Phosphohistidine phosphatase SixA, from Gammaproteobacteria, poses a problem of mixed chemistry. Its site brings together arginines and histidines, which suit an anion such as phosphate, and loops carrying aspartates, prolines and small nonpolar residues. A binder has to accommodate both signs of charge and pay for any polar group it removes from water.

Target sequence: MKLYFMRHGMAVNVAGAGADAERPLTEQGRRQVAAVIDRREAVLGDLEMIITSPYLRTRQTAGIVSERLNFQGELLVCDELTPDSNITVLAGLLNKLNPVAALLVTHQPFIGNVLSALVGDSQLRAIEPAWLVALETEAISPGYADLAWLQMPGS

Starting design, an 80-residue helical minibinder: MSSREEEEGVRELKRAFRRKAREFAARGIPPRNLDDFIQALLDDPEFRREMREYFGLEELYDSMMANLKDLQEIYNEFFS

Predicted structure:
């Protein structure tokens, strides 16, 4: 199984009750996502699913990815990818969907917790906006994944 | 203005760091390092509830990372 994890691009800072889930990407955030995807376009050609959290910034990120790849596969919006999710919830989702290759567009602290647990490497906690991480794994369980590569927007 | 609200939230965040560090120290099982202290805060139901007035969960994470110097200083004060 090939799993790609992406933290959404940079989003606007908006204070206020109920505003967090509706924070959109900045123009810089959109450029970050596009740059990352364009650099990895060739290897992302095997992608069959894009799964995003319901938050505006992750849906916008998934939209940019879909556009840049001319993606023709399945796009899903799943609550299992919200900031407060965990590896057990993710395992349930992926066991149900059983993808060969999927992109998960999500948030901190969830993305850092899952990546560090799956690979067994605490250095993978510090995922910045628009970073794209590629894993290969046979199971959604601590220590079972191998890090294939990491792509940052500025590299 | 959102800048004033951000300043209030950050002040309350820093106060909560110290209060929770004191509580964790009183339990007698200190976090082994700064990363474990950060994770203990994020897993603490009372800390999560109190900070929800000021931050969504990802904003809380980002605000904690923006204040790592304060977190390190408090960690050293209570656990080193």

All structures and binding effects here come from computation, not experiment. Each step makes one mutation in the binder and is compared with the running best, initially the starting design.

Step 1, L57T in helix 4, is predicted to weaken binding greatly. The leucine lies against the target's P83, D84 and P109, while the threonine variant has no reliable placement. A shorter, more polar side chain probably covers the proline rings poorly.

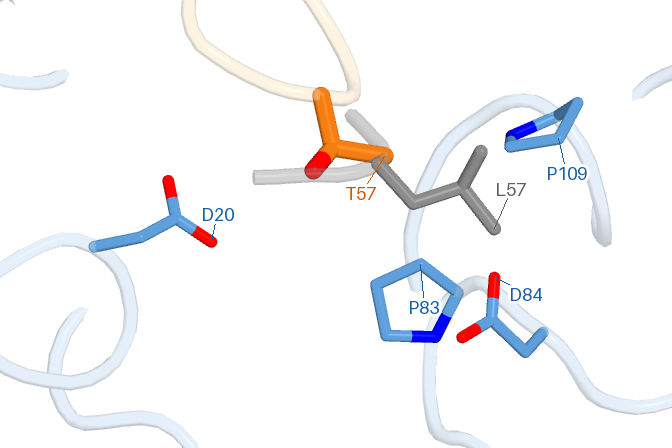
L57T near target D20, P83, D84 and P109, with the old side chain gray, the new one orange and target residues blue. Throughout, dashed lines are the polar contacts of just the one model drawn; the text follows the consensus of the predictions, so the two can differ.

In step 2, D62N in helix 4, computed binding goes down sharply. The aspartate forms a salt bridge with target R7, and with asparagine the binding mode becomes uncertain. The two are similar in size, so charge appears to be part of what this position needs.

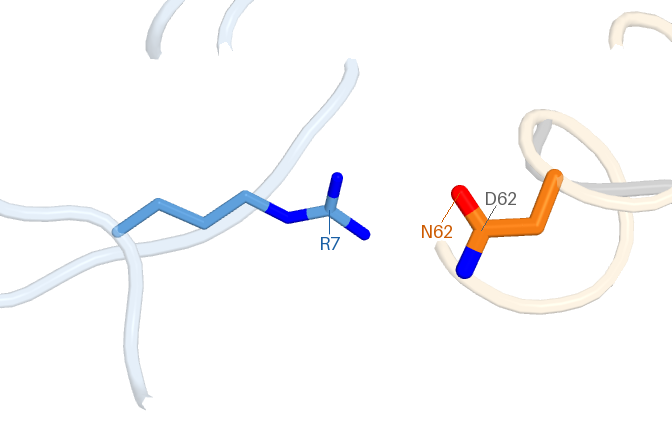
D62N beside target R7, with the variant laid onto the earlier pose.

Step 3 makes G56A in the loop before helix 4, and predicted affinity increases. Glycine only grazes target D20, whereas alanine rests against it. Binder M1 also gains a backbone hydrogen bond with target V14, and binder Y61 a hydrogen bond to target Q108. The methyl group may fill a small gap and steady the loop. G56A is carried forward in the running best.

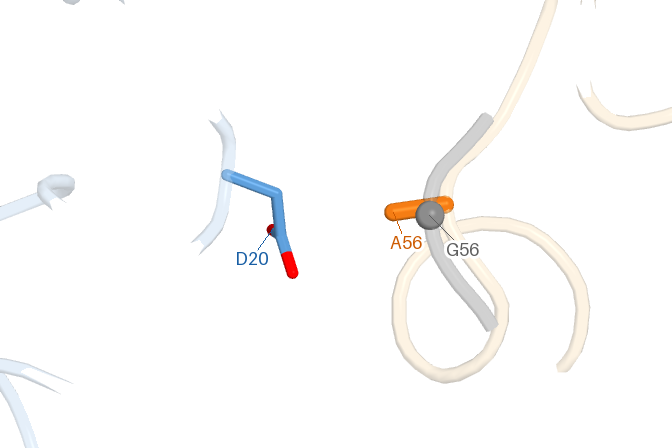
G56A beside target D20.

For step 4, L57F, the predicted effect is negative. Phenylalanine meets the same target residues as leucine, P83, D84 and P109, but the backbone bond from binder M1 to target V14 disappears. The patch seems to select for shape as well as nonpolar character.

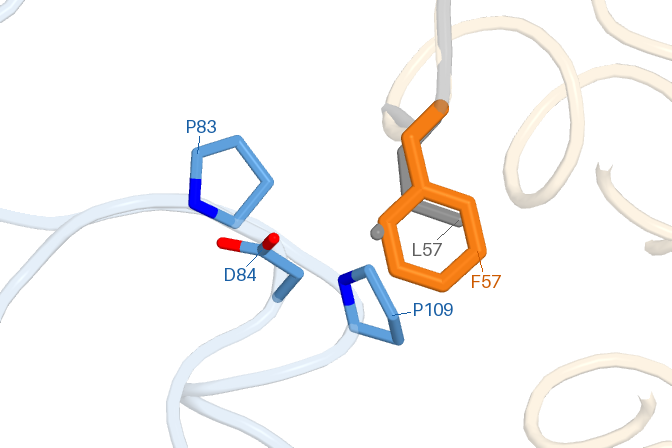
L57F with target P83, D84 and P109.

Step 5, E58D in helix 4, is predicted to be very damaging. The glutamate forms salt bridges with target R7 and R57 and hydrogen bonds with target H8, H107 and the Q108 backbone, much as a phosphate might. Aspartate keeps the charge but yields no dependable complex, plausibly because it is one methylene too short to reach these partners together.

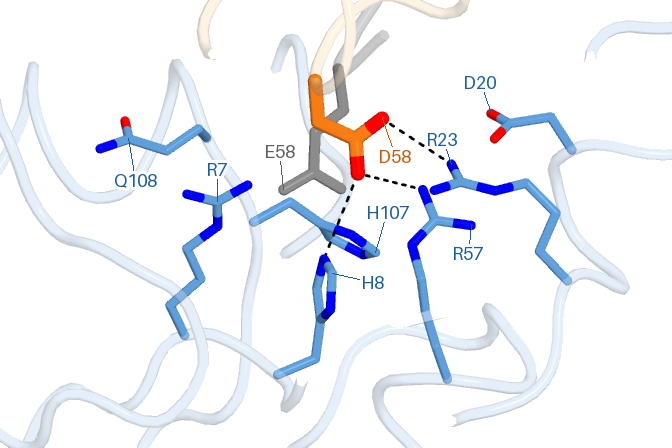
E58D among target R7, H8, D20, R23, R57, H107 and Q108.

Step 6 puts E59P in helix 4 and is predicted to be tolerated. In the running best, the glutamate sits near the like charge of target D20. Proline contacts D20 without that charge, though binder M1 loses its backbone bond to target V14. Gain and loss may cancel, and the mutation is not kept.

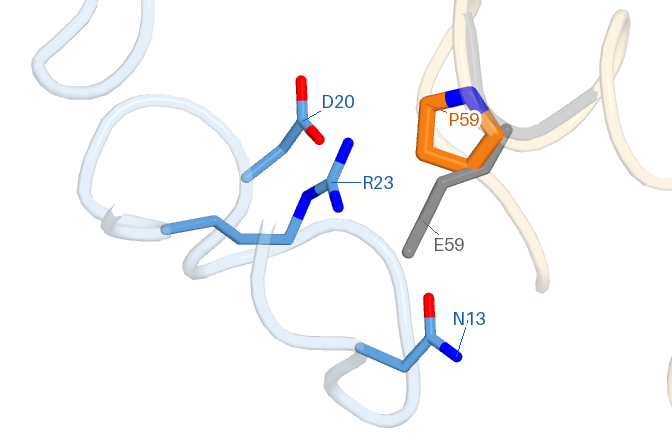
E59P with target N13, D20 and R23.

With R48N in helix 3, step 7 leaves computed binding about level. The arginine only brushes target D84, and asparagine makes no lasting contact, suggesting a peripheral position. Binder A56 picks up target A17 while binder E58 loses touch with target P83. The running best stands.

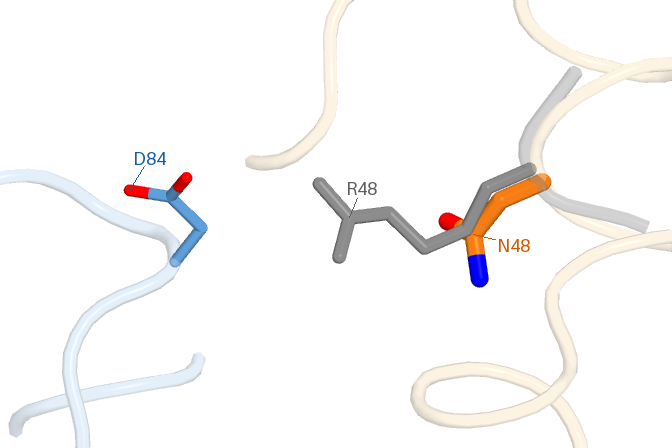
R48N near target D84.

At step 8, D62Y, predicted affinity decreases steeply. The variant cannot be placed with confidence. A bulky, neutral ring is presumably a poor substitute for the small carboxylate that pairs with target R7.

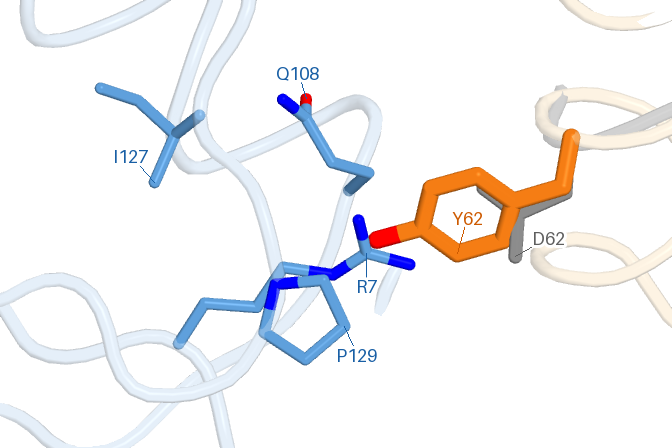
D62Y laid onto the earlier pose, with target R7, Q108, I127 and P129.

Step 9, L42Y in helix 2, has a strongly negative predicted effect. Leucine scarcely reaches target P109; tyrosine presses against it, and the binder shifts. Binder E58 and E59 gain packing with target R7 and N13, respectively, but binder M1 loses target V14 and A15, and binder A56 loses target D20. The larger ring may lever the binder out of a better seat.

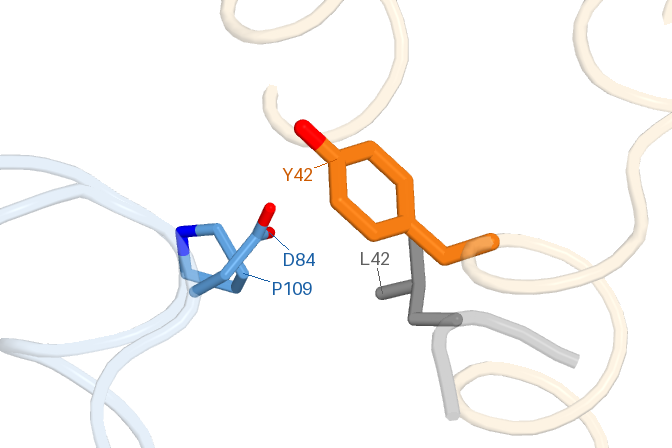
L42Y with target D84 and P109.

Step 10 tries E58L, and computed binding goes far down. No credible bound arrangement emerges. Leucine can make none of the glutamate's salt bridges or hydrogen bonds, so it would probably leave the target's arginines and histidines covered but unpaired.

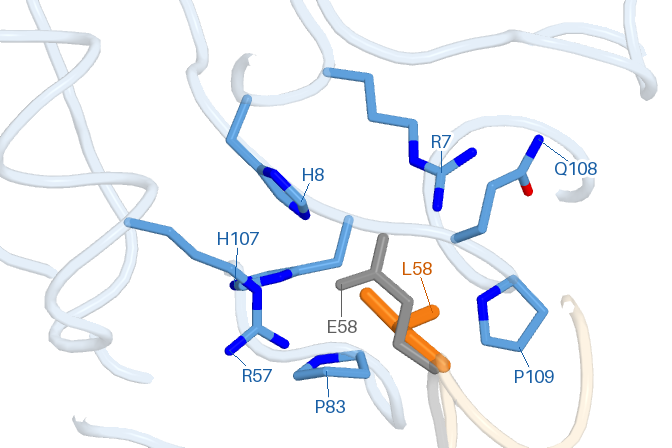
E58L laid onto the earlier pose, with target R7, H8, R57, P83, H107, Q108 and P109.

D62E, in step 11, is predicted to weaken binding severely. Glutamate retains the salt bridge with target R7. The bond between binder M1 and target V14 goes, but that loss is tolerated in step 6, so the contacts do not explain the size of the drop. Charge alone appears insufficient here.

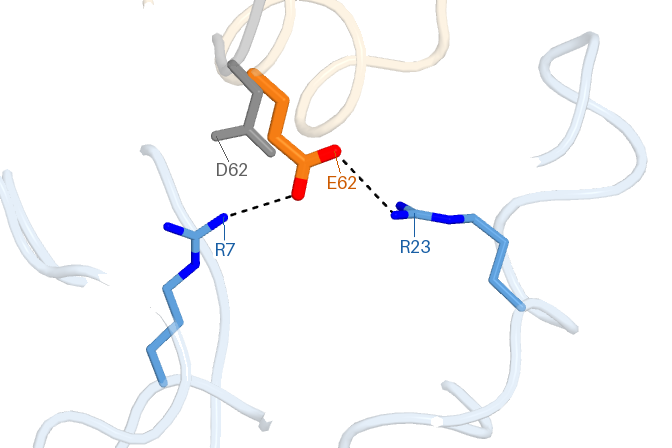
D62E with target R7 and R23.

Step 12, S2A in the N-terminal loop, has an essentially neutral predicted effect. Serine's faint contact with target A15 vanishes, as do binder M1's contacts with target V14 and A15. These seem to contribute little, and serine stays.

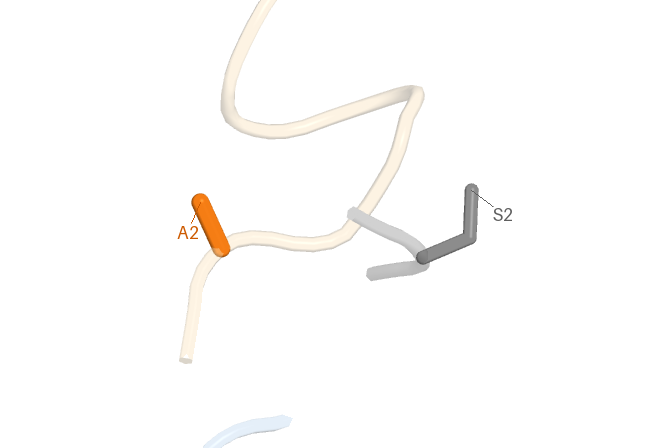
S2A, with the old binder laid onto the new pose and no target residue close enough to draw.

After E5D in helix 1, step 13, predicted affinity hardly moves. The glutamate just skims target A15 in the running best, and aspartate has no steady partner, so there is probably little to lose. The mutation is not retained.

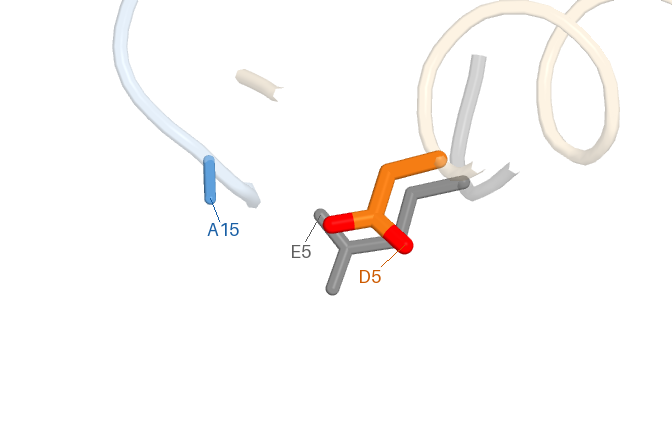
E5D near target A15.

Step 14, D62Q, is predicted to be highly damaging. The aspartate's pairing with target R7 gives way to an ill-defined complex. Glutamine is both neutral and longer, combining the changes that fare badly in steps 2 and 11.

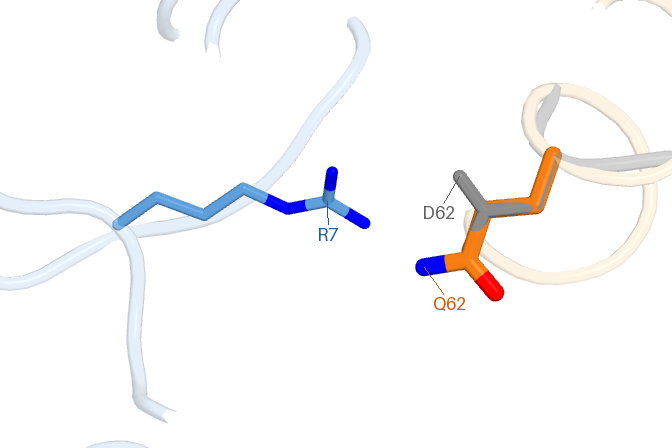
D62Q beside target R7, with the variant laid onto the earlier pose.

Step 15 introduces Q39M in helix 2 and is predicted to be tolerated. Glutamine hydrogen-bonds to target R125, whereas methionine lies against it. Arginine offers both a polar tip and a hydrocarbon stem, which may let either kind of contact serve. The running best keeps glutamine.

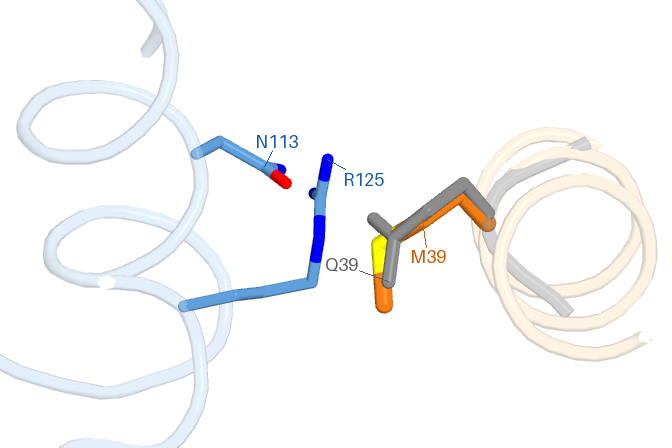
Q39M with target N113 and R125.

In step 16, L57K, predicted affinity decreases greatly. Leucine's fit against target P83, D84 and P109 is lost, with no trustworthy pose in its place. Lysine could in principle pair with D84, but burying its charge beside the prolines likely costs more than that would return.

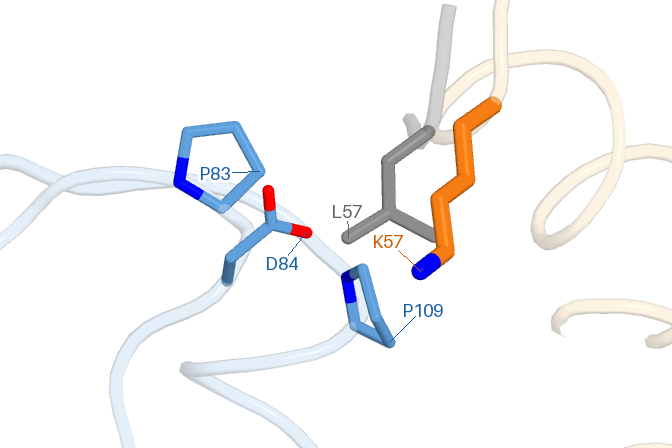
L57K with target P83, D84 and P109.

Step 17 is D62S, and its predicted effect is strongly negative. The binder again has no well-defined position. Serine is small and polar, but its hydroxyl apparently cannot replace the salt bridge to target R7.

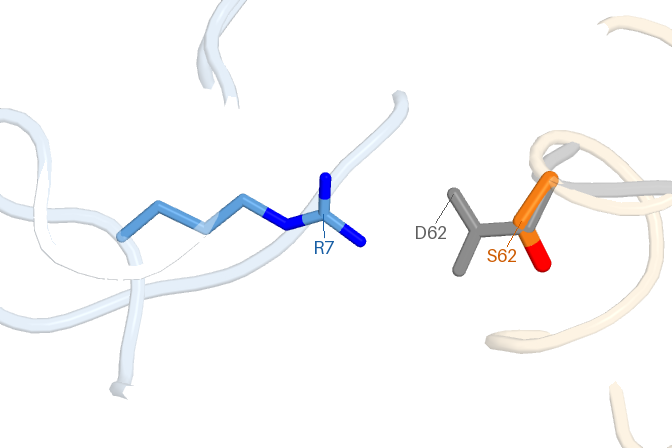
D62S beside target R7, with the variant laid onto the earlier pose.

Step 18, E59Q, is predicted to strengthen binding. In place of a negative charge near target D20, glutamine offers a hydrogen bond to the backbone of target V14 and rests against target R23. Binder M1 moves its backbone bond from target V14 to N13 and nestles against both, while binder E58 loses contact with target P83. Proline also removes the charge without a gain, so the amide's new contacts probably matter. E59Q joins the running best.

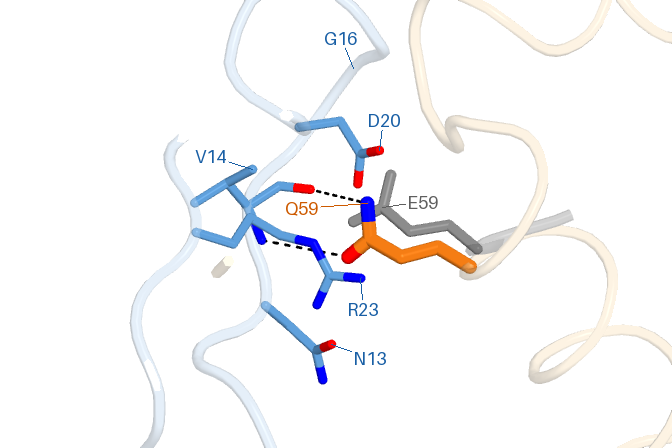
E59Q with target N13, V14, G16, D20 and R23.

At step 19, E58N, computed binding goes down heavily. The binder adopts a different pose, in which asparagine touches target A126 and hydrogen-bonds to target E128 instead of engaging the arginines and histidines. This suggests that the glutamate sets where the whole binder sits.

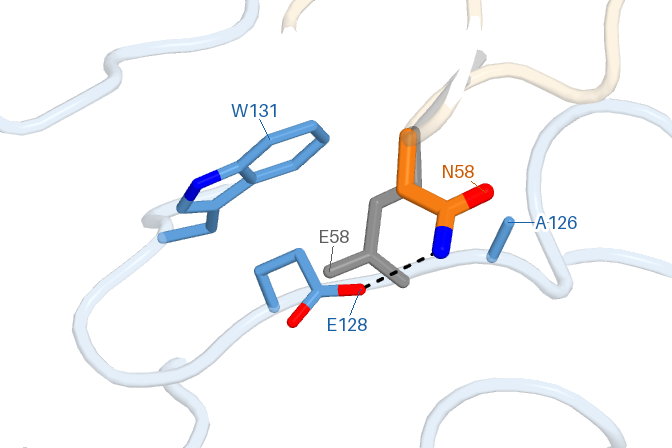
E58N with target A126, E128 and W131, the old binder laid onto the new pose.

The overall best design carries G56A and E59Q, and is predicted to bind far better than the start.

Final sequence: MSSREEEEGVRELKRAFRRKAREFAARGIPPRNLDDFIQALLDDPEFRREMREYFALEQLYDSMMANLKDLQEIYNEFFS

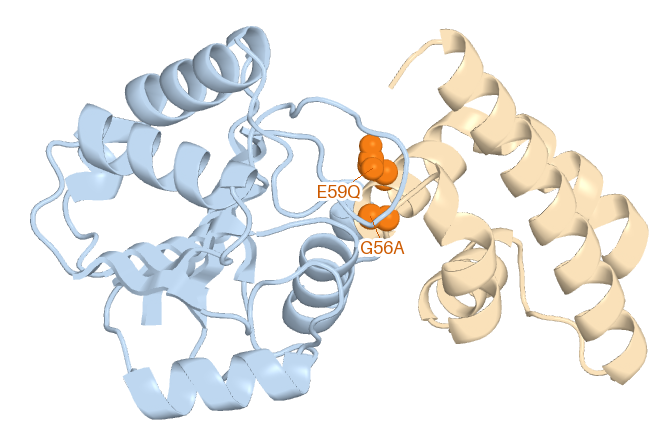
The final complex, target pale blue and binder pale orange, with side chains that differ from the start as orange spheres.

The predictions favor an interface built on binder helix 4 and the loop before it. Position 58 needs glutamate, with the charge and reach to engage target R7, R57, H8 and H107. Position 62 needs aspartate against target R7; every replacement tried, even glutamate, is predicted to weaken binding greatly. Leucine is the best of the residues tried at 57, against target P83 and P109. Binder Y61 contacts target Q108 and P109, though no mutation tests it.

Near target D20, the predictions favor neutral side chains that add a contact: alanine at binder position 56 and glutamine at 59. Binder positions 2, 5, 39 and 48 each tolerate the one substitution tried. The changes to avoid are neutralizing or resizing the acids at 58 and 62, placing a polar, charged or aromatic residue at 57, and adding a bulky ring at 42.